Design review of an antibody Fv against a bacterial four-helix bundle

A glutamate stands out at this site, a charged side chain on a helix face it shares with two leucines and an alanine. The target is a bacterial four-helix bundle protein, and the binder is an antibody Fv. Every structure and outcome here is a model's computed view of the interface, and none comes from an experiment.

Target sequence: MANIEIMKQIIRSSGSVGANYIEANEALSKKDFAMRVKICRKEAKESRYWLKLIEVMGEDTEKRRQSLINEATELMKIFGSIVEKVK

Starting design: VH: EVKLEESGGGLVQPGRSMKLSCVASGFTSDDPSINWVRQSPEKGLEWIAQINVLDGDVETYYSDSVKGRFTISRDDSKSSVYLQMKNLRSEDMGIYYCTWGVVTMENWGQGTSVTVSS VL: DVVMTQTPLSLPVSLGDQASISCRSSQSLVNLFGFNQLHWYLQKPGQSPKLLIHRASNRASGVPDRFSGSGSGTDFTLKISRVEAEDLGVYFCSQGLQLPLTFGGGTKLELK

Structure prediction before any mutation:
């Protein structure tokens, strides 16, 4: 897959995490909240996947990529824990 | 609640090696996320290394100050994470904590003291 | 590296006072996902640090509501509405946005 297509997927999936978390905070029920948080976890996992595939040039950019993977990892674990607590 | 206990600190001569252990308990079979953080009067709190396990992926990260000298590893059968420290320097001296979490350190152990003395 | 600057370095108080501690980062802490990766810890005398606030404003489990965090981007504040004796110690901010993870220099909350 070309790097441009990977970048589009990173932008889409990372934006989806934020959008779905906003919707989760406005949820009217525990079921709706849990569904939204599950989507957040899925999109964070997808963002992490694409970040692991993208090829970058230079040491500073590689450190930034690794930091973003690290951020996505935390979000997956946080959202997973939230889902467990509400079920 | 996750509980962490460090061990393995003590007195070590410059250039020598030391291995720290971190035992985690009160945790379900979730994938571990462990940092090592050290504290000294001169530098305050300083992040050292991280190991994350997520869906079979194991990732490790190191600060530039220890890269190539320190190695973080795990033994899931003992619910343990280790920090192998080689070629120790005086600037490595301090209290070493293991912490639970990726970038938010939700739980901290009691710390183990590392003294590097000639 | 992201530099974290805390002010003041020492904050003398009387019990019952309000206290306010500032933390500034050398760059925005808003991550790709829209969260502020700024965290607060308290280290009581003789103890290891403990999490108080995560992601700027969220209290950790068991943290009293007299603690509140605010701010976004580069400027963050921790407030204690009524200082109690158990609140004394050193407060640290940290950023979780970028490796290496970095901490502020600390703010010592102490009695006058």
């Amino acid at each position: 897959m070309a790097n441009i297509e990977i970048m589009k997927q990173i932008i889409r999936s990372s934006g989806s995490v934020g959008a779905n978390y906003i919707e989760a905070n406005e949820a009217l029920s525990k079921k709706d909240f849990a569904m939204r948080v599950k989507i957040c976890r899925k999109e964070a996992k997808e963002s992490r996947y694409w970040l692991k595939l993208i090829e970058v040039m230079g040491e500073d950019t590689e450190k930034r990529r690794q930091s973003l993977i690290n951020e996505a990892t935390e979000l997956m674990k946080i959202f997973g824990s939230i889902v467990e607590k509400v079920k | 609640e996750v509980k962490l206990e460090e061990s393995g600190g003590g007195l070590v001569q410059p250039g020598r090696s030391m291995k720290l252990s971190c035992v985690a308990s009160g945790f379900t079979s979730d994938d571990p996320s462990i940092n090592w953080v050290r504290q000294s009067p001169e530098k305050g709190l300083e992040w050292i290394a991280q190991i994350n396990v997520l869906d079979g992926d194991v990732e490790t990260y190191y600060s530039d100050s220890v890269k190539g000298r320190f190695t973080i590893s795990r033994d899931d059968s003992k619910s343990s994470v280790y920090l192998q420290m080689k070629n120790l320097r005086s600037e490595d001296m301090g209290i070493y904590y293991c912490t639970w979490g990726v970038v938010t350190m939700e739980n901290w152990g009691q710390g183990t003291s590392v003294t590097v003395s000639s | 590296d992201v530099v974290m600057t805390q002010t003041p370095l020492s904050l003398p108080v009387s019990l019952g006072d309000q206290a306010s501690i500032s933390c500034r980062s050398s760059q925005s802490l808003v991550n790709l996902f829209g969260f502020n990766q700024l965290h607060w810890y308290l280290q009581k005398p003789g103890q290891s640090p403990k999490l108080l606030i995560h992601r700027a404003s969220n209290r950790a489990s068991g943290v009293p509501d007299r603690f509140s965090g605010s701010g976004s981007g580069t400027d963050f504040t921790l407030k204690i509405s009524r200082v109690e004796a158990e609140d004394l110690g050193v407060y640290f901010c940290s950023q979780g946005l970028q490796l290496p993870l970095t901490f502020g220099g600390g703010t010592k909350l102490e009695l006058k």

Binder residues carry H: for the heavy chain or L: for the light chain, numbered sequentially along each, while target residues have no prefix. The glutamate is Glu71. At the start, CDR-L1 lies over it and its neighbours, and the heavy chain reaches Asn70, Glu74 and several basic residues, including Arg48, Lys52 and Lys77. Each step alters the working design, the best one so far.

In the first step, L:p.Gln37Asn appears beneficial to predicted binding. The glutamine in CDR-L1 only grazes Glu71 and Glu74, whereas the asparagine hydrogen bonds to Glu71. The amide is retained on a side chain one carbon shorter, which probably positions it better for the carboxylate. The change joins the working design.

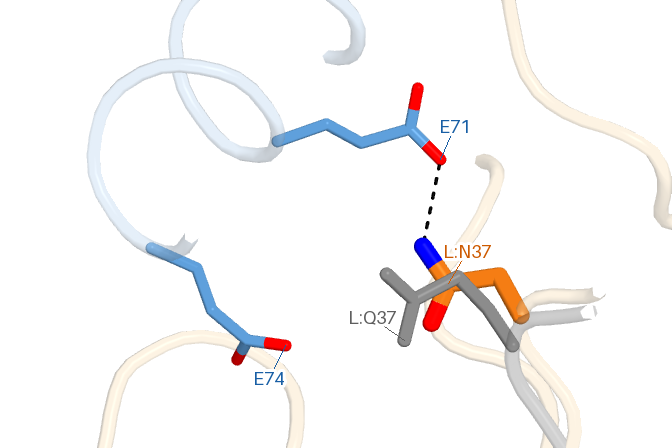
L:p.Gln37Asn beside Glu71 and Glu74, with the old side chain gray, the new one orange and target residues blue. These views use one predicted model apiece and draw its polar contacts as dashes; the discussion ignores those that don't recur across predictions.

Carrying H:p.Asp31Phe and L:p.Phe33Tyr, the binder forms a modelled interaction weaker than that of the working design. L:Phe33, in CDR-L1, nestles among Ser14, Val17, Ser47, Glu71, Ala72 and Leu75. Tyrosine keeps those contacts and adds hydrogen bonds to Ser47 and the Leu68 backbone. In CDR-H1, position 31 loses its backbone hydrogen bond to Lys77, and the H:Glu59 salt bridge with Arg48 also goes. Burying a hydroxyl may cost more than its bonds repay, but either change could be responsible. Neither is kept.

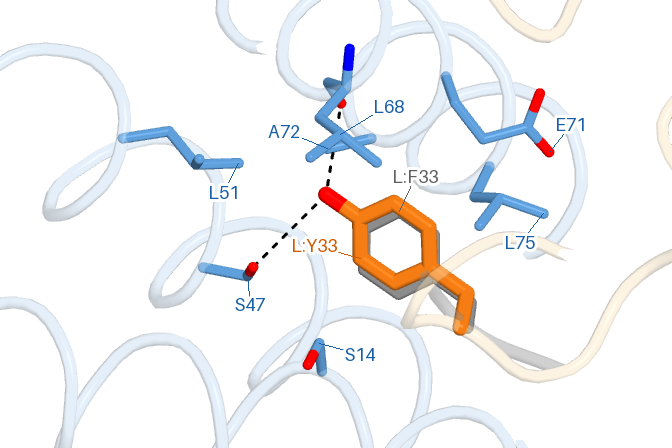
L:p.Phe33Tyr among Ser14, Ser47, Leu68, Glu71 and Leu75.

With H:p.Gly101Leu and L:p.Leu97Phe, the prediction places the binder far above the working design. The CDR-H3 glycine has no lasting contact, while leucine rests against Glu74. In CDR-L3, the leucine skims Ser67 and Glu71, and the phenylalanine skims Arg64 and Ser67. L:Arg55, in CDR-L2, gains a salt bridge with Glu71, although the heavy chain gives up contacts with Lys77 and Arg48. Added packing and a less flexible CDR-H3 could explain the gain, but the credit cannot be divided. Both changes are carried forward.

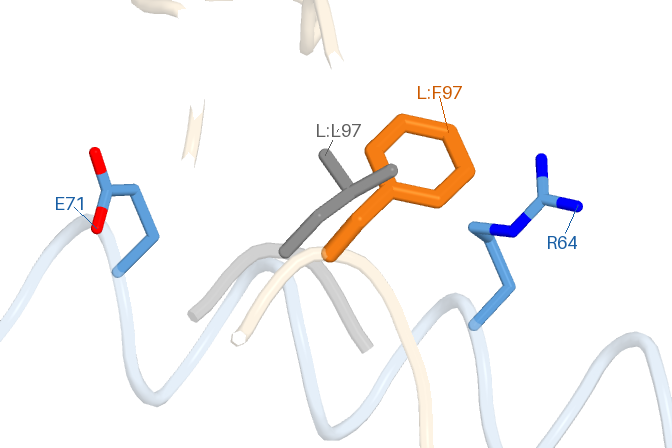
L:p.Leu97Phe with Arg64 and Glu71.

Next come H:p.Leu101Gly, L:p.Phe97Leu and L:p.Leu99Ile, and my guess from the model is that together they greatly weaken binding. The first two undo the previous step, removing the leucine's contact with Glu74. In CDR-L3, isoleucine preserves the backbone hydrogen bond to Ser67 and trades packing at Lys63 for Ser67 and Asn70. Heavy-chain contacts with Lys77 return, but L:Arg55 loses both glutamates. The reversals may account for the fall, so the isoleucine cannot be judged separately. The working design stands.

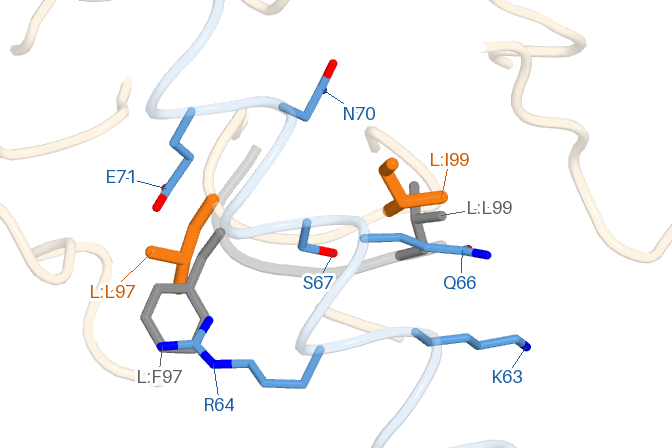
L:p.Leu99Ile and L:p.Phe97Leu near Lys63, Arg64, Ser67, Asn70 and Glu71.

The H:p.Asp30Ser and L:p.Arg55Ala variant has a predicted grip far looser than before. In the working design, H:Asp30 in CDR-H1 pairs with Arg48, and L:Arg55 pairs with Glu71 and Glu74. Both replacements are small and neutral, and the model no longer places the binder reliably. Lost charge pairing is a plausible cause, though this step cannot say which side matters more. Both are dropped.

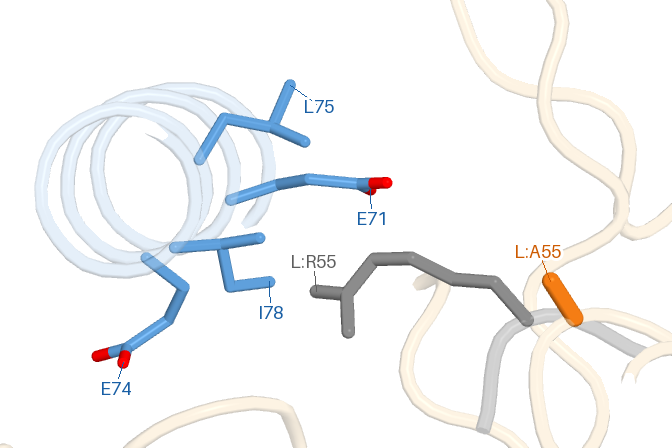
L:p.Arg55Ala with Glu71, Glu74, Leu75 and Ile78.

Against the working design, L:p.Phe33Ser likely loses on binding, by a wide margin. The phenylalanine fills a largely nonpolar recess between helices, touching Ser14, Val17, Ser47, Leu68, Glu71, Ala72 and Leu75. Serine is too small and polar to replace that packing, and no dependable binding arrangement emerges. Because the change is made alone, it suggests that the ring is an anchor. The phenylalanine stays.

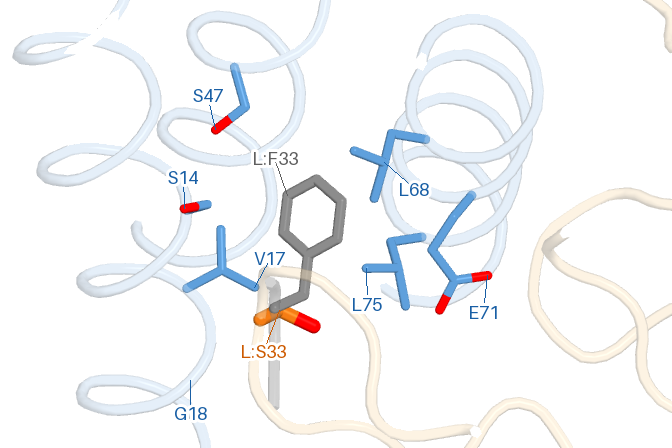
L:p.Phe33Ser, laid onto the earlier design's pose, with Ser14, Val17, Ser47, Leu68 and Leu75.

L:p.Gly96Arg appears severely detrimental to predicted binding. This CDR-L3 glycine has only a glancing contact with Ser67, yet with arginine the binder's placement becomes uncertain. So slight a contact does not explain the result. The loop may need glycine's backbone freedom, or may have no room for a long, charged side chain. Glycine is retained.

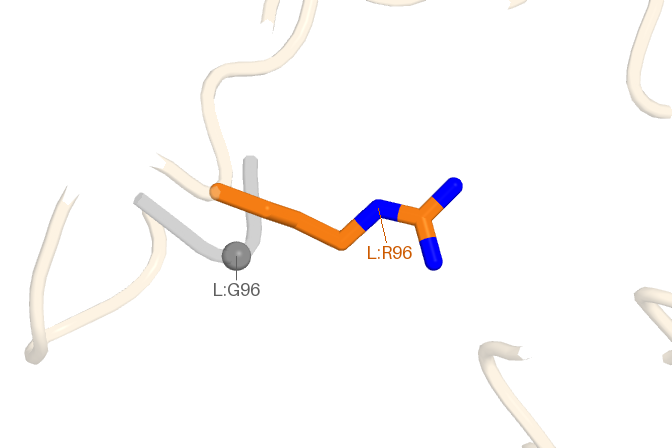
L:p.Gly96Arg, with no target residue close enough to be drawn.

Carrying H:p.Asp57Trp, L:p.Asn31Thr and L:p.Gln98Asn, the binder is predicted to interact more strongly than the working design does. In CDR-H2, tryptophan gives up the aspartate's salt bridge with Lys52 and finds no stable partner. In CDR-L1, threonine keeps the hydrogen bond to Glu71 and also packs against it. In CDR-L3, the shorter amide at 98 bonds to Ser67 instead of Arg64. Nearby, L:Phe33 gains a backbone-to-backbone hydrogen bond with Gly18, L:Phe35 reaches Phe79, and the L:Phe97 backbone bonds to Arg64, while L:Leu32 leaves Leu68. The light chain seems better seated, though no single change can claim that. All three enter the working design.

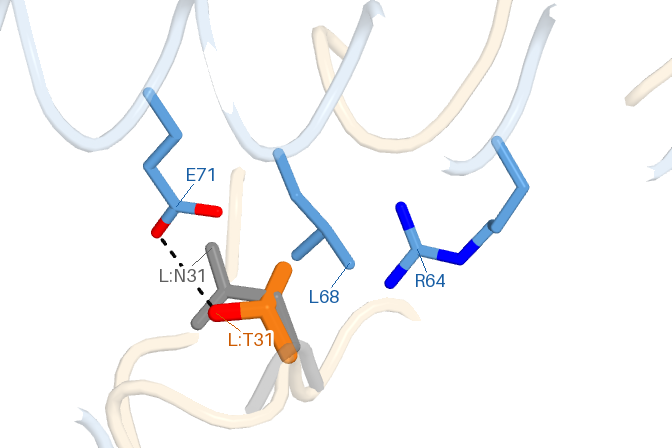
L:p.Asn31Thr with Arg64, Leu68 and Glu71.

Modelling of L:p.Arg55Asn against the target places it far below the working design. Arginine bridges Glu71 and Glu74 and lies against Leu75, whereas the short, neutral asparagine holds on to nothing. The H:Asp55 salt bridge with Lys52 disappears too. This isolated change suggests that the position needs reach and positive charge, consistent with the earlier alanine variant. Arginine remains.

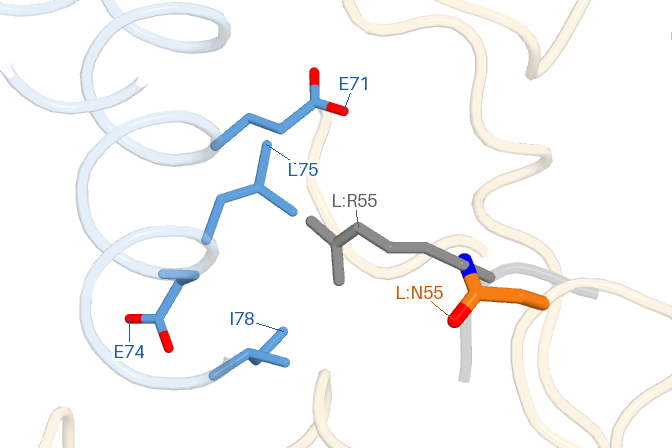
L:p.Arg55Asn with Glu71, Glu74, Leu75 and Ile78.

My guess from the prediction is that H:p.Asp30Asn weakens binding. Asparagine has nearly the shape of aspartate but no charge, and the salt bridge with Arg48 gives way to a faint contact with Lys77. A backbone hydrogen bond gained between H:Val103 and Glu74 does not make up the difference. The charge therefore seems useful, and the aspartate is kept.

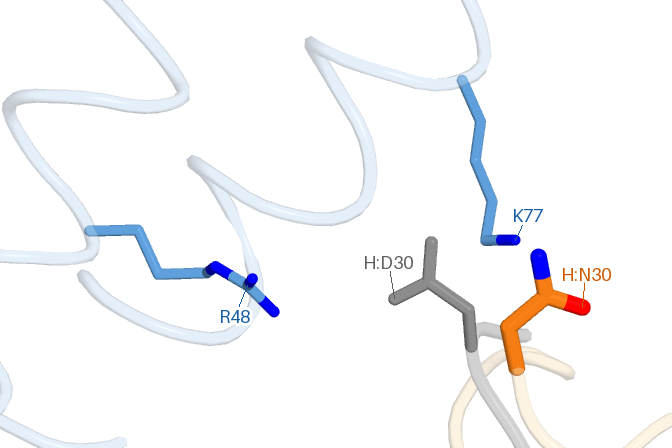
H:p.Asp30Asn with Arg48 and Lys77.

With H:p.Asp55Ile and L:p.Phe33Ile, the computed grip on the target is much looser than before. The first removes the CDR-H2 carboxylate that pairs with Lys52, and the second puts a branched side chain where the flat ring sat. The model cannot settle on a bound structure. Isoleucine may fill the recess poorly despite being hydrophobic, but the lost salt bridge confounds that reading. Neither is adopted.

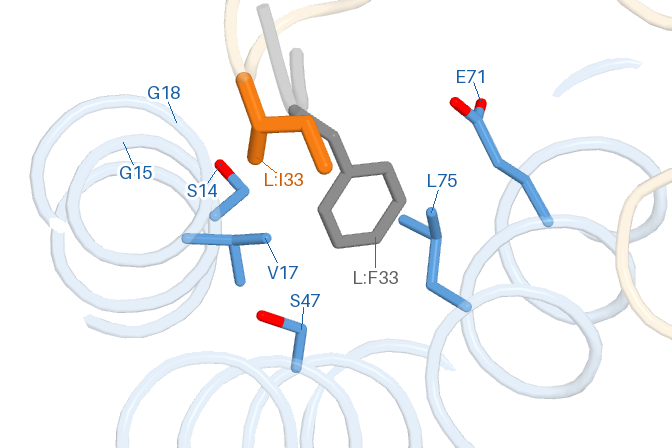
L:p.Phe33Ile, laid onto the earlier design's pose, with Ser14, Val17, Gly18, Ser47 and Leu75.

Against the working design, the combination of H:p.Asp30Ser, H:p.Asp31Pro and L:p.Phe33Leu likely loses heavily on binding. Serine removes the charge facing Arg48, proline constrains CDR-H1 where aspartate only brushed Thr73 and Lys77, and leucine offers the recess less surface than phenylalanine. Again there is no trustworthy placement. This fits a preference for the ring without isolating it, and all three are discarded.

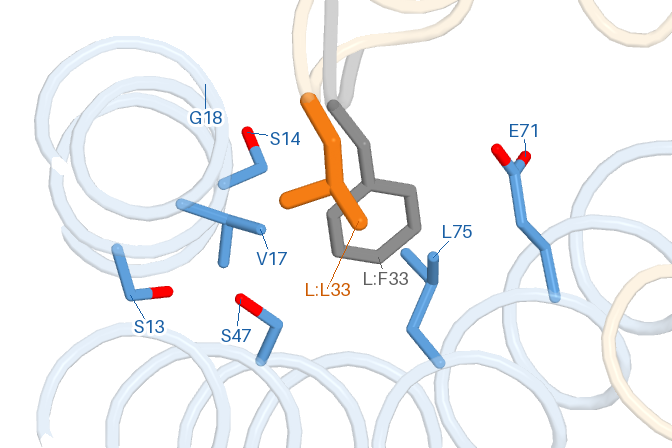
L:p.Phe33Leu, laid onto the earlier design's pose, with Ser14, Val17, Gly18, Ser47 and Leu75.

Together, H:p.Thr104His, L:p.His54Leu and L:p.Phe97Gln appear highly detrimental in the model. In CDR-H3, threonine has no persistent contact by this stage, and histidine merely grazes Ser81 and Lys85. The framework residue L:His54 packs against Ile78, a contact that leucine loses. Glutamine at 97 loses both the packing and the backbone bond with Arg64. The binder shifts, gaining bonds to Lys77 but leaving Lys52 and Gly18. The two lost rings may help set its orientation, though the causes are entangled. The working design is unchanged.

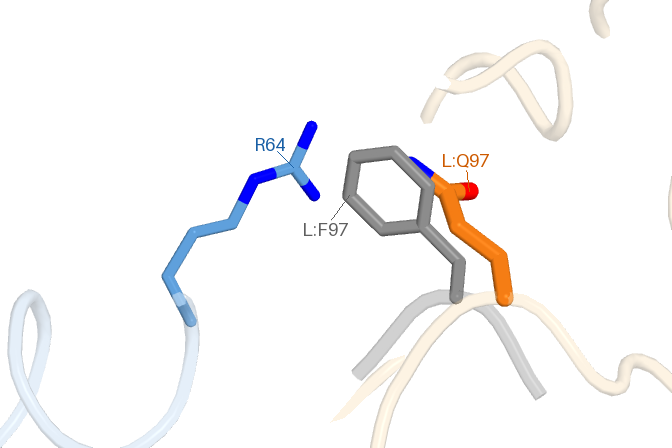
L:p.Phe97Gln with Arg64.

Carrying H:p.Pro32Ile, H:p.Ser33His and H:p.Val102Ile, the binder forms a weaker predicted interaction than the working design. In CDR-H1, position 32 exchanges packing against Lys77 for a backbone hydrogen bond, and histidine lies against Glu74 where serine skimmed Asn70. In CDR-H3, isoleucine extends the valine's Glu74 contact to Lys77 and Ile78. However, the binder moves, losing its hold on Lys52 and the L:Arg55 bridge to Glu74. The added bulk may displace more valuable contacts than it makes. None is carried forward.

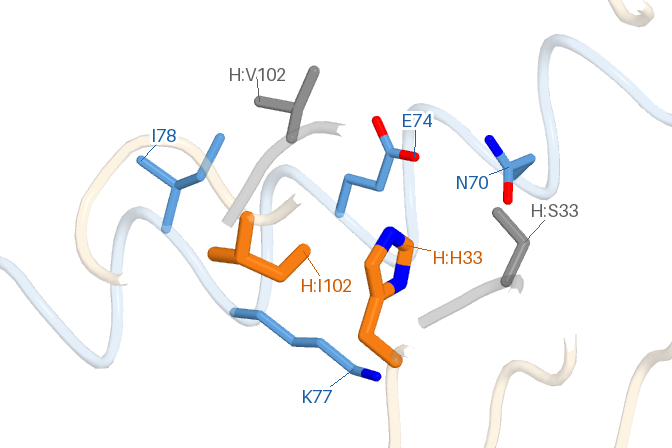
H:p.Val102Ile and H:p.Ser33His with Asn70, Glu74, Lys77 and Ile78.

The prediction for L:p.Asn37Leu places it far below the working design. Leucine is close to asparagine in size but cannot hydrogen bond to Glu71, and the bound arrangement becomes uncertain. The original glutamine also lacks that bond and still yields a modelled complex, so a nonpolar group beside the carboxylate may be an additional penalty. Asparagine stays.

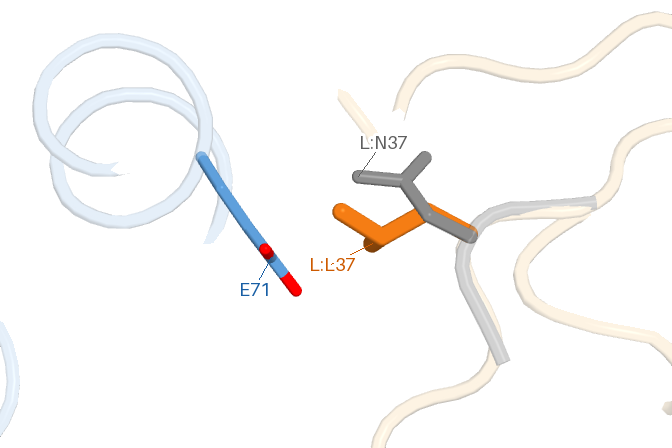
L:p.Asn37Leu, laid onto the earlier design's pose, with Glu71.

The best design overall comes from the eighth step and carries H:p.Asp57Trp, H:p.Gly101Leu, L:p.Asn31Thr, L:p.Gln37Asn, L:p.Leu97Phe and L:p.Gln98Asn. It is predicted to bind far better than the start, with a confidently modelled interface.

Final design: VH: EVKLEESGGGLVQPGRSMKLSCVASGFTSDDPSINWVRQSPEKGLEWIAQINVLDGWVETYYSDSVKGRFTISRDDSKSSVYLQMKNLRSEDMGIYYCTWLVVTMENWGQGTSVTVSS VL: DVVMTQTPLSLPVSLGDQASISCRSSQSLVTLFGFNNLHWYLQKPGQSPKLLIHRASNRASGVPDRFSGSGSGTDFTLKISRVEAEDLGVYFCSQGFNLPLTFGGGTKLELK

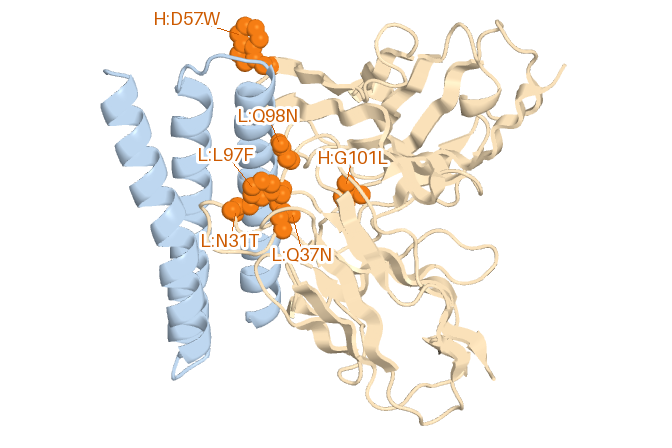
The whole final complex, with the target pale blue, the binder pale orange and side chains that differ from the start as orange spheres.

The predictions favor a binder built around Glu71 and the recess beside it. They favor phenylalanine at L:33 to fill that recess, a long positive side chain at L:55 to span Glu71 and Glu74, and a short amide at L:37 to bond with Glu71. An acid at H:30 facing Arg48 helps, and glycine is best left at L:96. Leucine at H:101, phenylalanine at L:97, threonine at L:31 and asparagine at L:98 are supported only in combination, as is tryptophan at H:57, which makes no steady contact. The modelled interface also includes L:Phe35 against Tyr21, Leu75 and Phe79, L:His54 against Ile78, and H:Asp55 paired with Lys52. The predictions argue against shrinking the anchor ring, neutralizing the partners of Arg48 and the two glutamates, putting a nonpolar side chain at L:37, or gaining contacts around Lys77 at the expense of the light chain's hold.